# A nanobody against a Hymenobacter DUF3876 domain-containing protein

The nanobody covers a set of strands and their adjoining loops on a DUF3876 domain-containing protein from Hymenobacter. The strands expose leucine and isoleucine, while the loops carry polar and acidic side chains. All structures and binding outcomes here are computed rather than measured.

Target sequence: MKSKLNQLLTAVAVLTMVLFTSCSSNSGTAQFLGEWQSVDSPERPHMTIQERGDNLTLLEGKKEYPLTYDKDNHKLTVNTGFGAMDIIYLDEKNHLLVSGEGEYTQVAK

Starting nanobody: QVQLQESGGGLVQPGGSLRLSCAASGRTSNIYYMSWFRQAPGKEREFVAVADWRDGSTFYADSVQGRFTVSRDDAKNTVYLQMNSLKPEDTAVYYCAILLRPSPPRWRLYWGQGTQVTVSA

This is the structural model for those sequences.
């Protein structure tokens, strides 16, 4: 049971990496996709943002959180029920800014 | 394009108070928020407080809630951190950050150089 799930997760991760080059200039969300590591706290679990159907999800450790795209402000929000956290793409640095946590850099492919 | 100047740090006894300032200069139109972070020796940089420029709301880390107050002066593009009831564990370099939205969808984040706060018995 677990080995099939791990194989499926591995296949999804590889597929997501292959789709990196399809980042569209018109996409509101493509720049968020991938694996991200905290700049200030590199020992913290990596944050992965991925597409699941028509939605984005945040994977951190073993937890998944649905993400909402705020089109008007060009940011993501995390729906945890304990106050919204914003995820903002900083194109000049190719970093994410996570409100209350600081900057994250993309993990090398 | 934007410079941040923190000031107001120093040495203070436990229970004392300090007021930090962070003035932004340069191309500072469309401020989204200004915030404070801090980094203690041997520790990771951590969030302290934020002032949202759009609606004036504020938010604080649990460790400083009730003791620290963030405020702003829109005319001077300046954020303040009033720190009361200071404890030795508040000893850190305090950094200011400014988040700008110069033109959608672009965001720009700038950090200050930091100001030292030392709380010593």
């Amino acid at each position: 049971m677990k080995s099939k799930l791990n194989q499926l997760l591995t296949a999804v991760a590889v597929l997501t990496m292959v789709l990196f080059t399809s980042c569209s200039s018109n996409s509101g969300t493509a720049q968020f996709l991938g694996e991200w590591q905290s700049v200030d706290s590199p020992e913290r679990p990596h944050m992965t943002i991925q597409e699941r159907g028509d939605n984005l999800t945040l994977l951190e450790g073993k937890k998944e959180y649905p993400l909402t795209y705020d089109k008007d402000n060009h940011k993501l929000t995390v729906n945890t029920g304990f106050g919204a956290m914003d995820i903002i793409y900083l194109d000049e640095k190719n970093h994410l800014l996570v409100s209350g946590e600081g900057e994250y850099t993309q993990v090398a492919k | 394009q934007v410079q941040l100047q923190e000031s107001g740090g120093g040495l203070v006894q436990p229970g004392g108070s300090l007021r930090l300032s962070c003035a932004a200069s340069g191309r500072t139109s469309n401020i989204y928020y200004m915030s404070w972070f801090r980094q203690a020796p041997g520790k990771e940089r951590e969030f302290v407080a934020v002032a949202d420029w759009r609606d004036g709301s504020t938010f604080y880390a649990d460790s400083v809630q009730g003791r620290f107050t963030v405020s702003r002066d829109d005319a001077k593009n300046t954020v303040y951190l009033q720190m009361n009831s200071l404890k030795p564990e508040d000893t850190a370099v305090y950094y200011c950050a400014i988040l700008l939205r110069p033109s959608p969808p672009r965001w720009r984040l700038y950090w200050g150089q930091g100001t030292q706060v030392t709380v010593s018995a």

Numbering is sequential along each chain and follows no antibody scheme. In the binder's CDR3, Leu99, Trp107 and Leu109 cover target Ile88, Leu90 and Leu97, and Arg108 pairs with target Asp91 and Glu92. The framework also takes part, with Arg45 forming a salt bridge to target Asp40.

Trial 1. After Y32F+Y33G+R101G, the binder is predicted to bind far more loosely. Phe32 lacks the hydroxyl of Tyr32, which hydrogen-bonds to target Lys75, and glycine removes the Arg101 side chain from beside target Asp72 and Asn73. Binder Tyr33 only grazes the surface. The variant cannot be placed reliably, and the three effects cannot be separated.

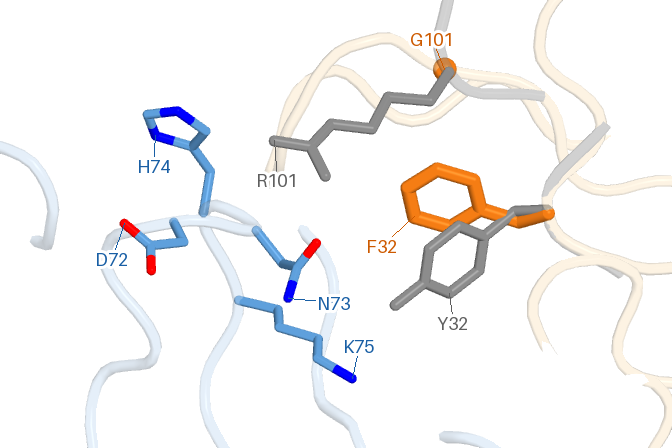
R101G and Y32F, overlaid on the parent's pose near target Asp72, Asn73 and Lys75, with old side chains gray, new ones orange and target residues blue. Each close-up shows one of several predicted models, with close polar atoms joined by dashes; the text follows the consensus of the predictions, so the two can differ.

Trial 2. With L100I+P105R, predicted affinity increases, and this becomes the parent sequence. Binder Pro105 simply rests against target His74; arginine keeps that contact and hydrogen-bonds to target Tyr69, His74 and the Lys71 backbone. Binder Trp107 also engages target Asn73. Position 100 makes no lasting contact either way, so arginine's reach is the likelier explanation, though it is not tested alone.

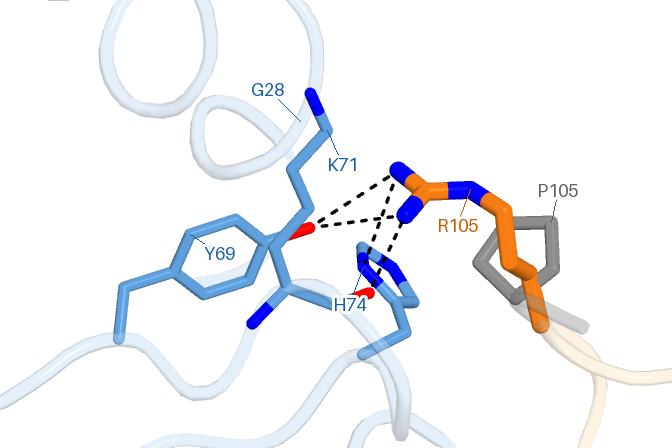
P105R beside target Gly28, Tyr69, Lys71 and His74.

Trial 3. For R54D+F59I, the computed verdict is a weaker binder. Binder Arg54 sits near the like charge of target Lys75, so an acid might seem attractive, but Asp54 forms no stable pair. Neither side chain at binder position 59 holds the target, and the contacts leave the loss unexplained.

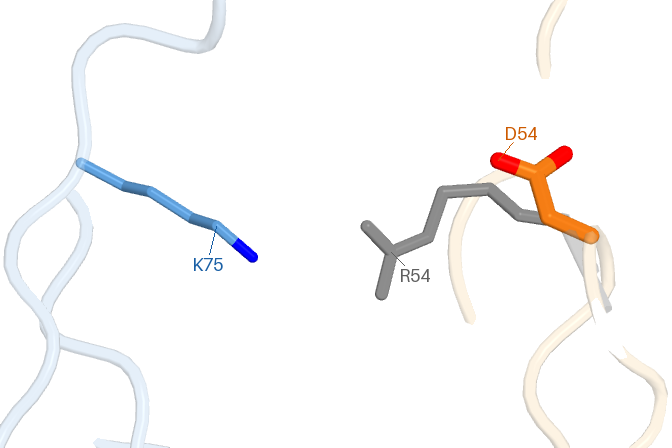
R54D near target Lys75.

Trial 4. W107L brings a large predicted loss in complex formation. Binder Trp107 lies against target Ile88 and Asn73 and hydrogen-bonds to the backbone of Asn73 and His74. With leucine, no reliable binding mode emerges, suggesting that hydrophobicity alone cannot replace a broad ring carrying a hydrogen-bond donor.

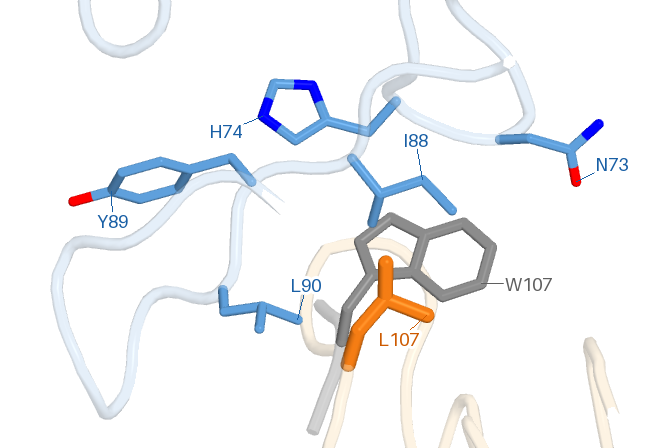
W107L among target Asn73, His74 and Ile88.

Trial 5. Modelled binding strength for Y32R+Y110W is far below that of the parent sequence. Arginine puts a positive charge where binder Tyr32 bonds to target Lys75, and tryptophan enlarges a CDR3 residue that only brushes target Glu92. Repulsion or crowding is plausible, but the complex is too uncertain to tell.

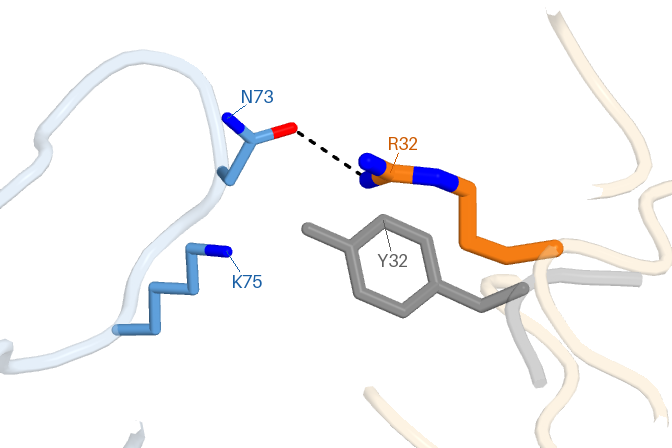
Y32R beside target Asn73 and Lys75.

Trial 6. After R54H+R108Y, the binder is expected to bind much more loosely. Tyr108 still lies against target Asp91 and Glu92 but cannot form arginine's salt bridges, and His54 finds no steady partner. New contacts from binder Arg106 and Trp107 to target Asp91 apparently do not compensate, and framework Glu44 loses its packing against target Asp40.

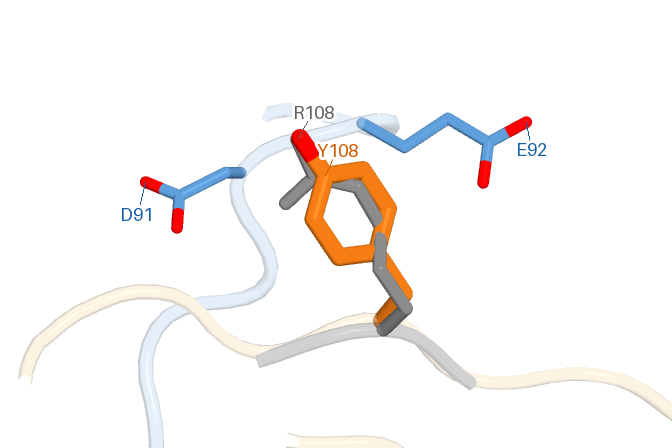
R108Y beside target Asp91 and Glu92.

Trial 7. With R108Y alone, predicted affinity falls sharply. This substitution is therefore damaging without any change at position 54. There is no dependable structure to inspect, but the target's acidic Asp91 and Glu92 probably miss their positive partner, and may also accommodate a rigid ring poorly.

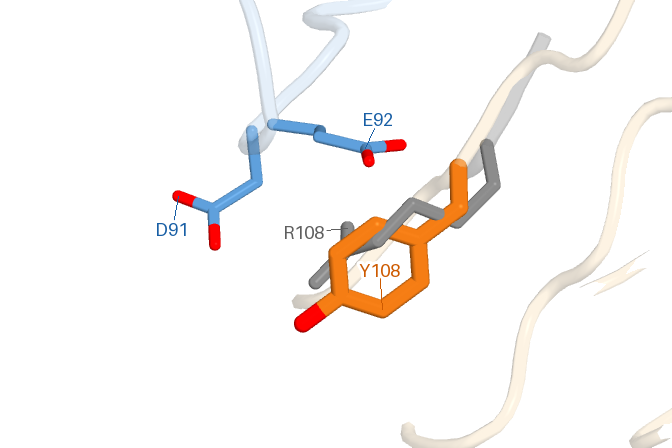
R108Y at the target loop bearing Asp91 and Glu92.

Trial 8. For R54L+Y110S, the prediction is an impaired binder. Leu54 removes the positive charge near target Lys75, and Ser110 gives up a glancing touch on target Glu92. Neither new residue makes a lasting contact, and such small interface changes do not readily explain the result.

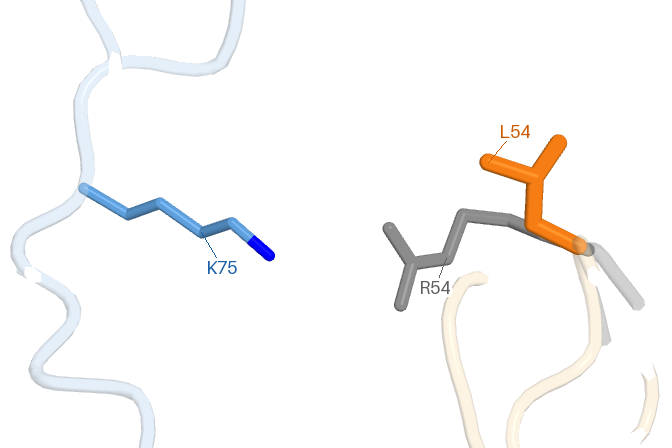
R54L near target Lys75.

Trial 9. R105T+L109K+Y110V carries a large computed cost to complex formation. Threonine is too short to reproduce the hydrogen bonds of binder Arg105, while Lys109 puts a charge where leucine covers target Leu90 and Leu97. Val110 replaces a marginal contact. The first two look costly, but the variant has no trustworthy placement and neither is isolated.

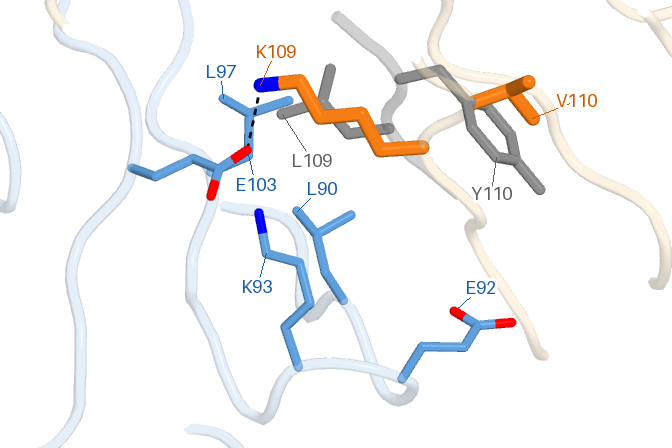
L109K and Y110V near target Leu90, Glu92, Leu97 and Glu103.

Trial 10. Predicted binding strength for W107Y is higher than for the parent sequence, and the substitution is carried forward. Tyrosine keeps the packing against target Ile88 and the hydrogen bond to the Asn73 backbone. It loses the bond to target His74, and binder Arg105 releases target Tyr69 and Lys71. A smaller polar ring may seat better, although these losses do not themselves explain a gain.

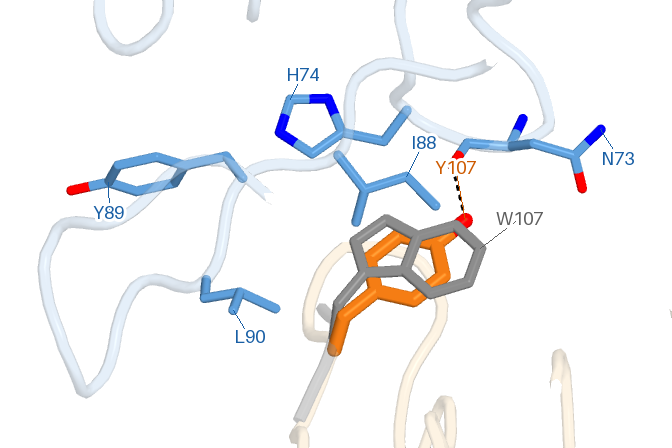
W107Y among target Asn73, His74 and Ile88.

Trial 11. After Y32D+Y33S+F59I, the binder is predicted to bind about as before, and the parent sequence stays. In that parent, Tyr32 contacts target Lys75 and Ile88, Tyr33 contacts target Asp86 and Ser99, and Phe59 rests on target Gly100. All these contacts go, and binder Arg101 loosens, while Arg105 regains the target Lys71 backbone. Why so much loss is tolerated is unclear.

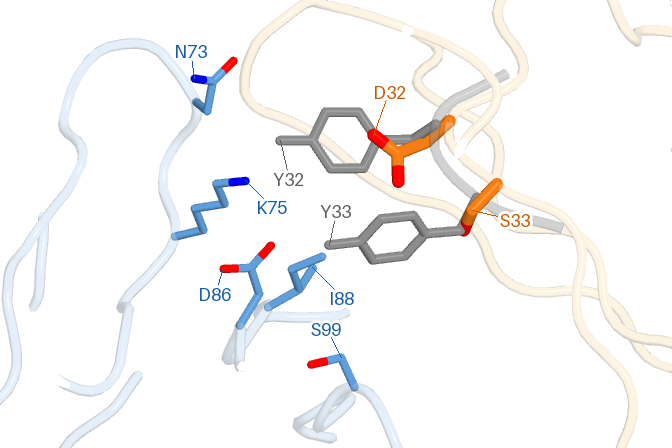
Y33S and Y32D near target Lys75, Asp86, Ile88 and Ser99.

Trial 12. With Y33I, computed affinity decreases. Isoleucine loses tyrosine's hydrogen bond to target Asp86 and its packing against Ser99. Serine loses them too in trial 11 without a net penalty, so either branched, nonpolar isoleucine suits this site less well or the accompanying substitutions there compensate.

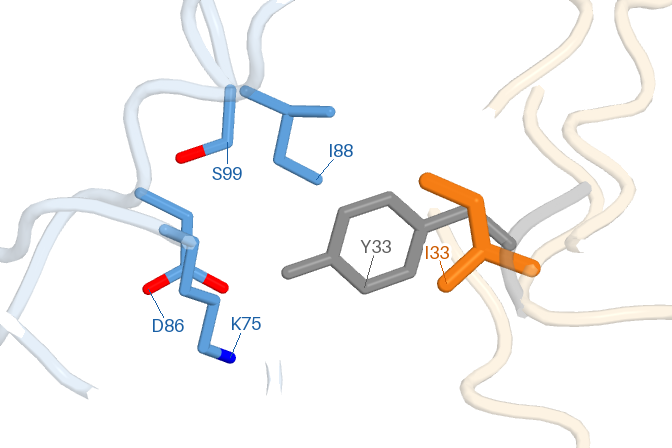
Y33I near target Asp86 and Ser99.

Trial 13. For R54V+P102R+R108S, the computed verdict is an improved binder, which becomes the parent sequence. Where binder Pro102 has no steady contact, arginine forms salt bridges with target Asp91 and Glu92. Binder Arg108, by now paired only with target Glu92, gives way to a serine that hydrogen-bonds to it. Val54 removes the charge near target Lys75. Relocating the arginine plausibly helps, though no substitution is isolated.

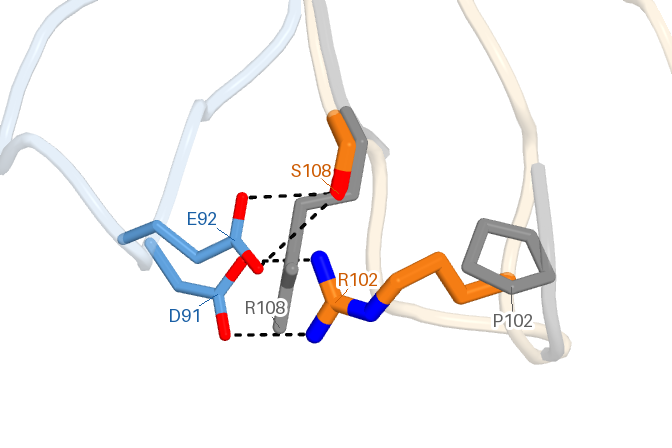
R108S and P102R beside target Asp91 and Glu92.

Trial 14. R102L+Y107E+S108L produces a large predicted loss in complex formation. The leucines can make neither salt bridges nor side-chain hydrogen bonds with the target's acidic loop, and glutamate puts an acid in place of the ring on target Ile88. Each looks chemically unfavorable, but no convincing complex is available to show which matters most.

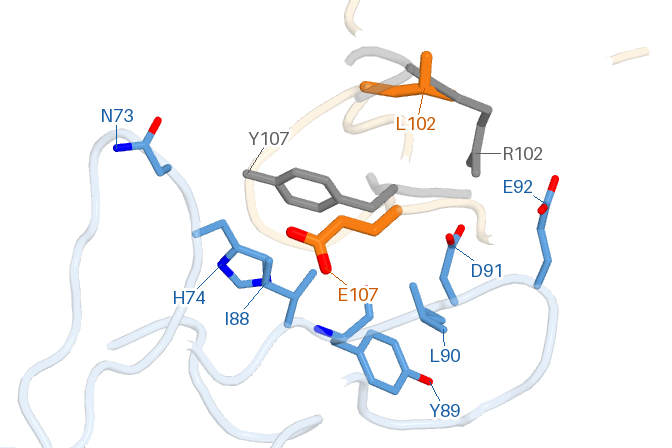
Y107E and R102L, overlaid on the parent's pose near target Asn73, Ile88, Asp91 and Glu92.

Trial 15. Modelled binding strength for F59T+R105S+S108Y is far lower than for the parent sequence. Ser105 still touches target His74 but loses arginine's hydrogen bonds to target Gly28, Tyr69 and His74. Tyr108 trades a hydrogen bond for packing against the acidic loop, and binder Arg102 loses its salt bridge to target Asp91. Position 59 has no steady contact either way, and added contacts from binder Tyr107 seem insufficient to offset the losses.

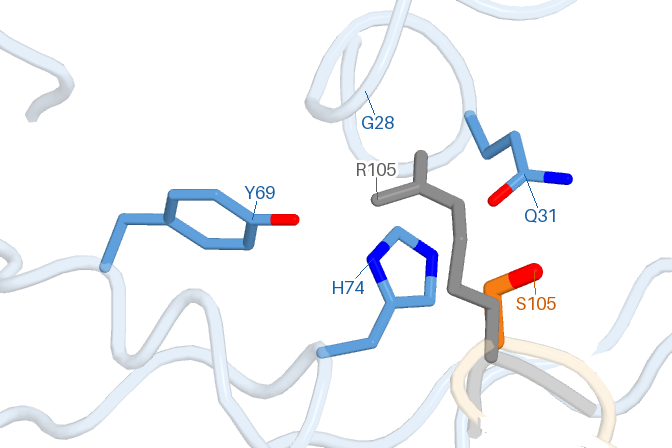
R105S near target Gly28, Gln31, Tyr69 and His74.

Trial 16. After Y32S+Y33L+L109M, the binder is expected to bind more loosely. Met109 covers target Leu90, Leu97 and Glu103 as leucine does, while CDR1 loses its hydrogen bonds to target Lys75 and Asp86. Binder Phe47 and Phe59 gain some packing. Since trial 11 tolerates losing both tyrosines, methionine cannot be assumed harmless.

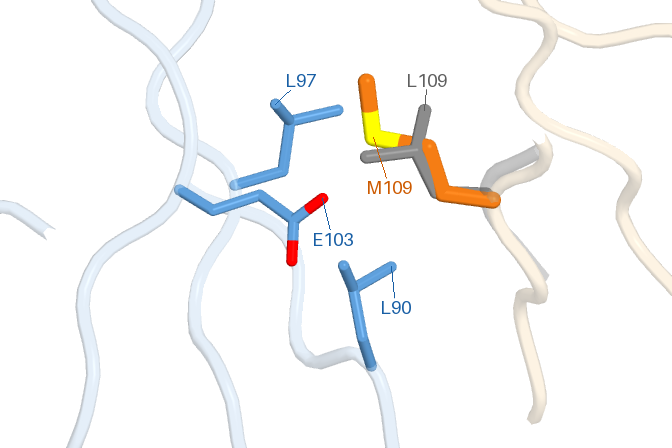
L109M against target Leu90, Leu97 and Glu103.

Trial 17. With Y32F+Y107I, predicted affinity drops steeply, and the binder's placement becomes uncertain. Phe32 lacks a hydroxyl for target Lys75, and Ile107 offers neither a ring for target Ile88 nor a side-chain donor for the Asn73 backbone. This echoes trial 4, though either substitution could contribute.

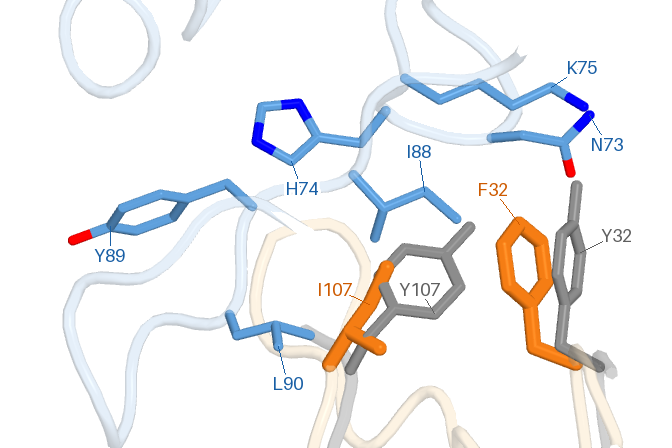
Y107I and Y32F near target Asn73, Lys75 and Ile88.

The best design is that of trial 13, which carries R54V+L100I+P102R+P105R+W107Y+R108S and is predicted to bind far better than the start, with a confidently modelled interface.

Final nanobody: QVQLQESGGGLVQPGGSLRLSCAASGRTSNIYYMSWFRQAPGKEREFVAVADWVDGSTFYADSVQGRFTVSRDDAKNTVYLQMNSLKPEDTAVYYCAILIRRSPRRYSLYWGQGTQVTVSA

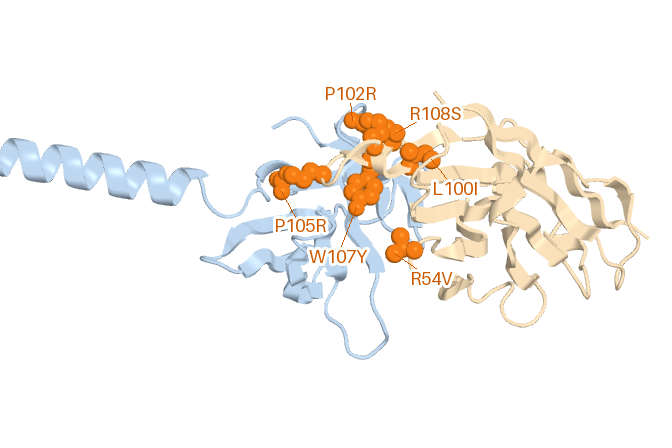
The final complex, with the target pale blue, the binder pale orange and side chains that differ from the start as orange spheres.

The predictions favor a CDR3 that covers the target's hydrophobic strands and offers polar partners on either side. Binder position 107 does best with an aromatic hydrogen-bond donor, tyrosine ahead of tryptophan, between target Ile88 and Asn73. The favored designs have Arg105 reaching target His74, Arg101 at target Asp72 and Asn73, and Leu99 and Leu109 on the hydrophobic patch. Target Asp91 and Glu92 appear to want a nearby arginine, best supplied here from binder position 102 with a small polar residue at 108; binder Arg106 also pairs with target Asp91.

The binder's CDR1 tyrosines are reasonable to keep, though replaceable in one combination, while the framework contacts from Phe37, Glu44, Arg45, Phe47 and Trp111 remain untested. The predictions disfavor leucine at 107 and tyrosine at 108 most clearly, and also isoleucine at 33. Combined substitutions further caution against shortening Arg105, placing a charge at 107 or 109, or stripping positive charge from beside the target's acidic loop.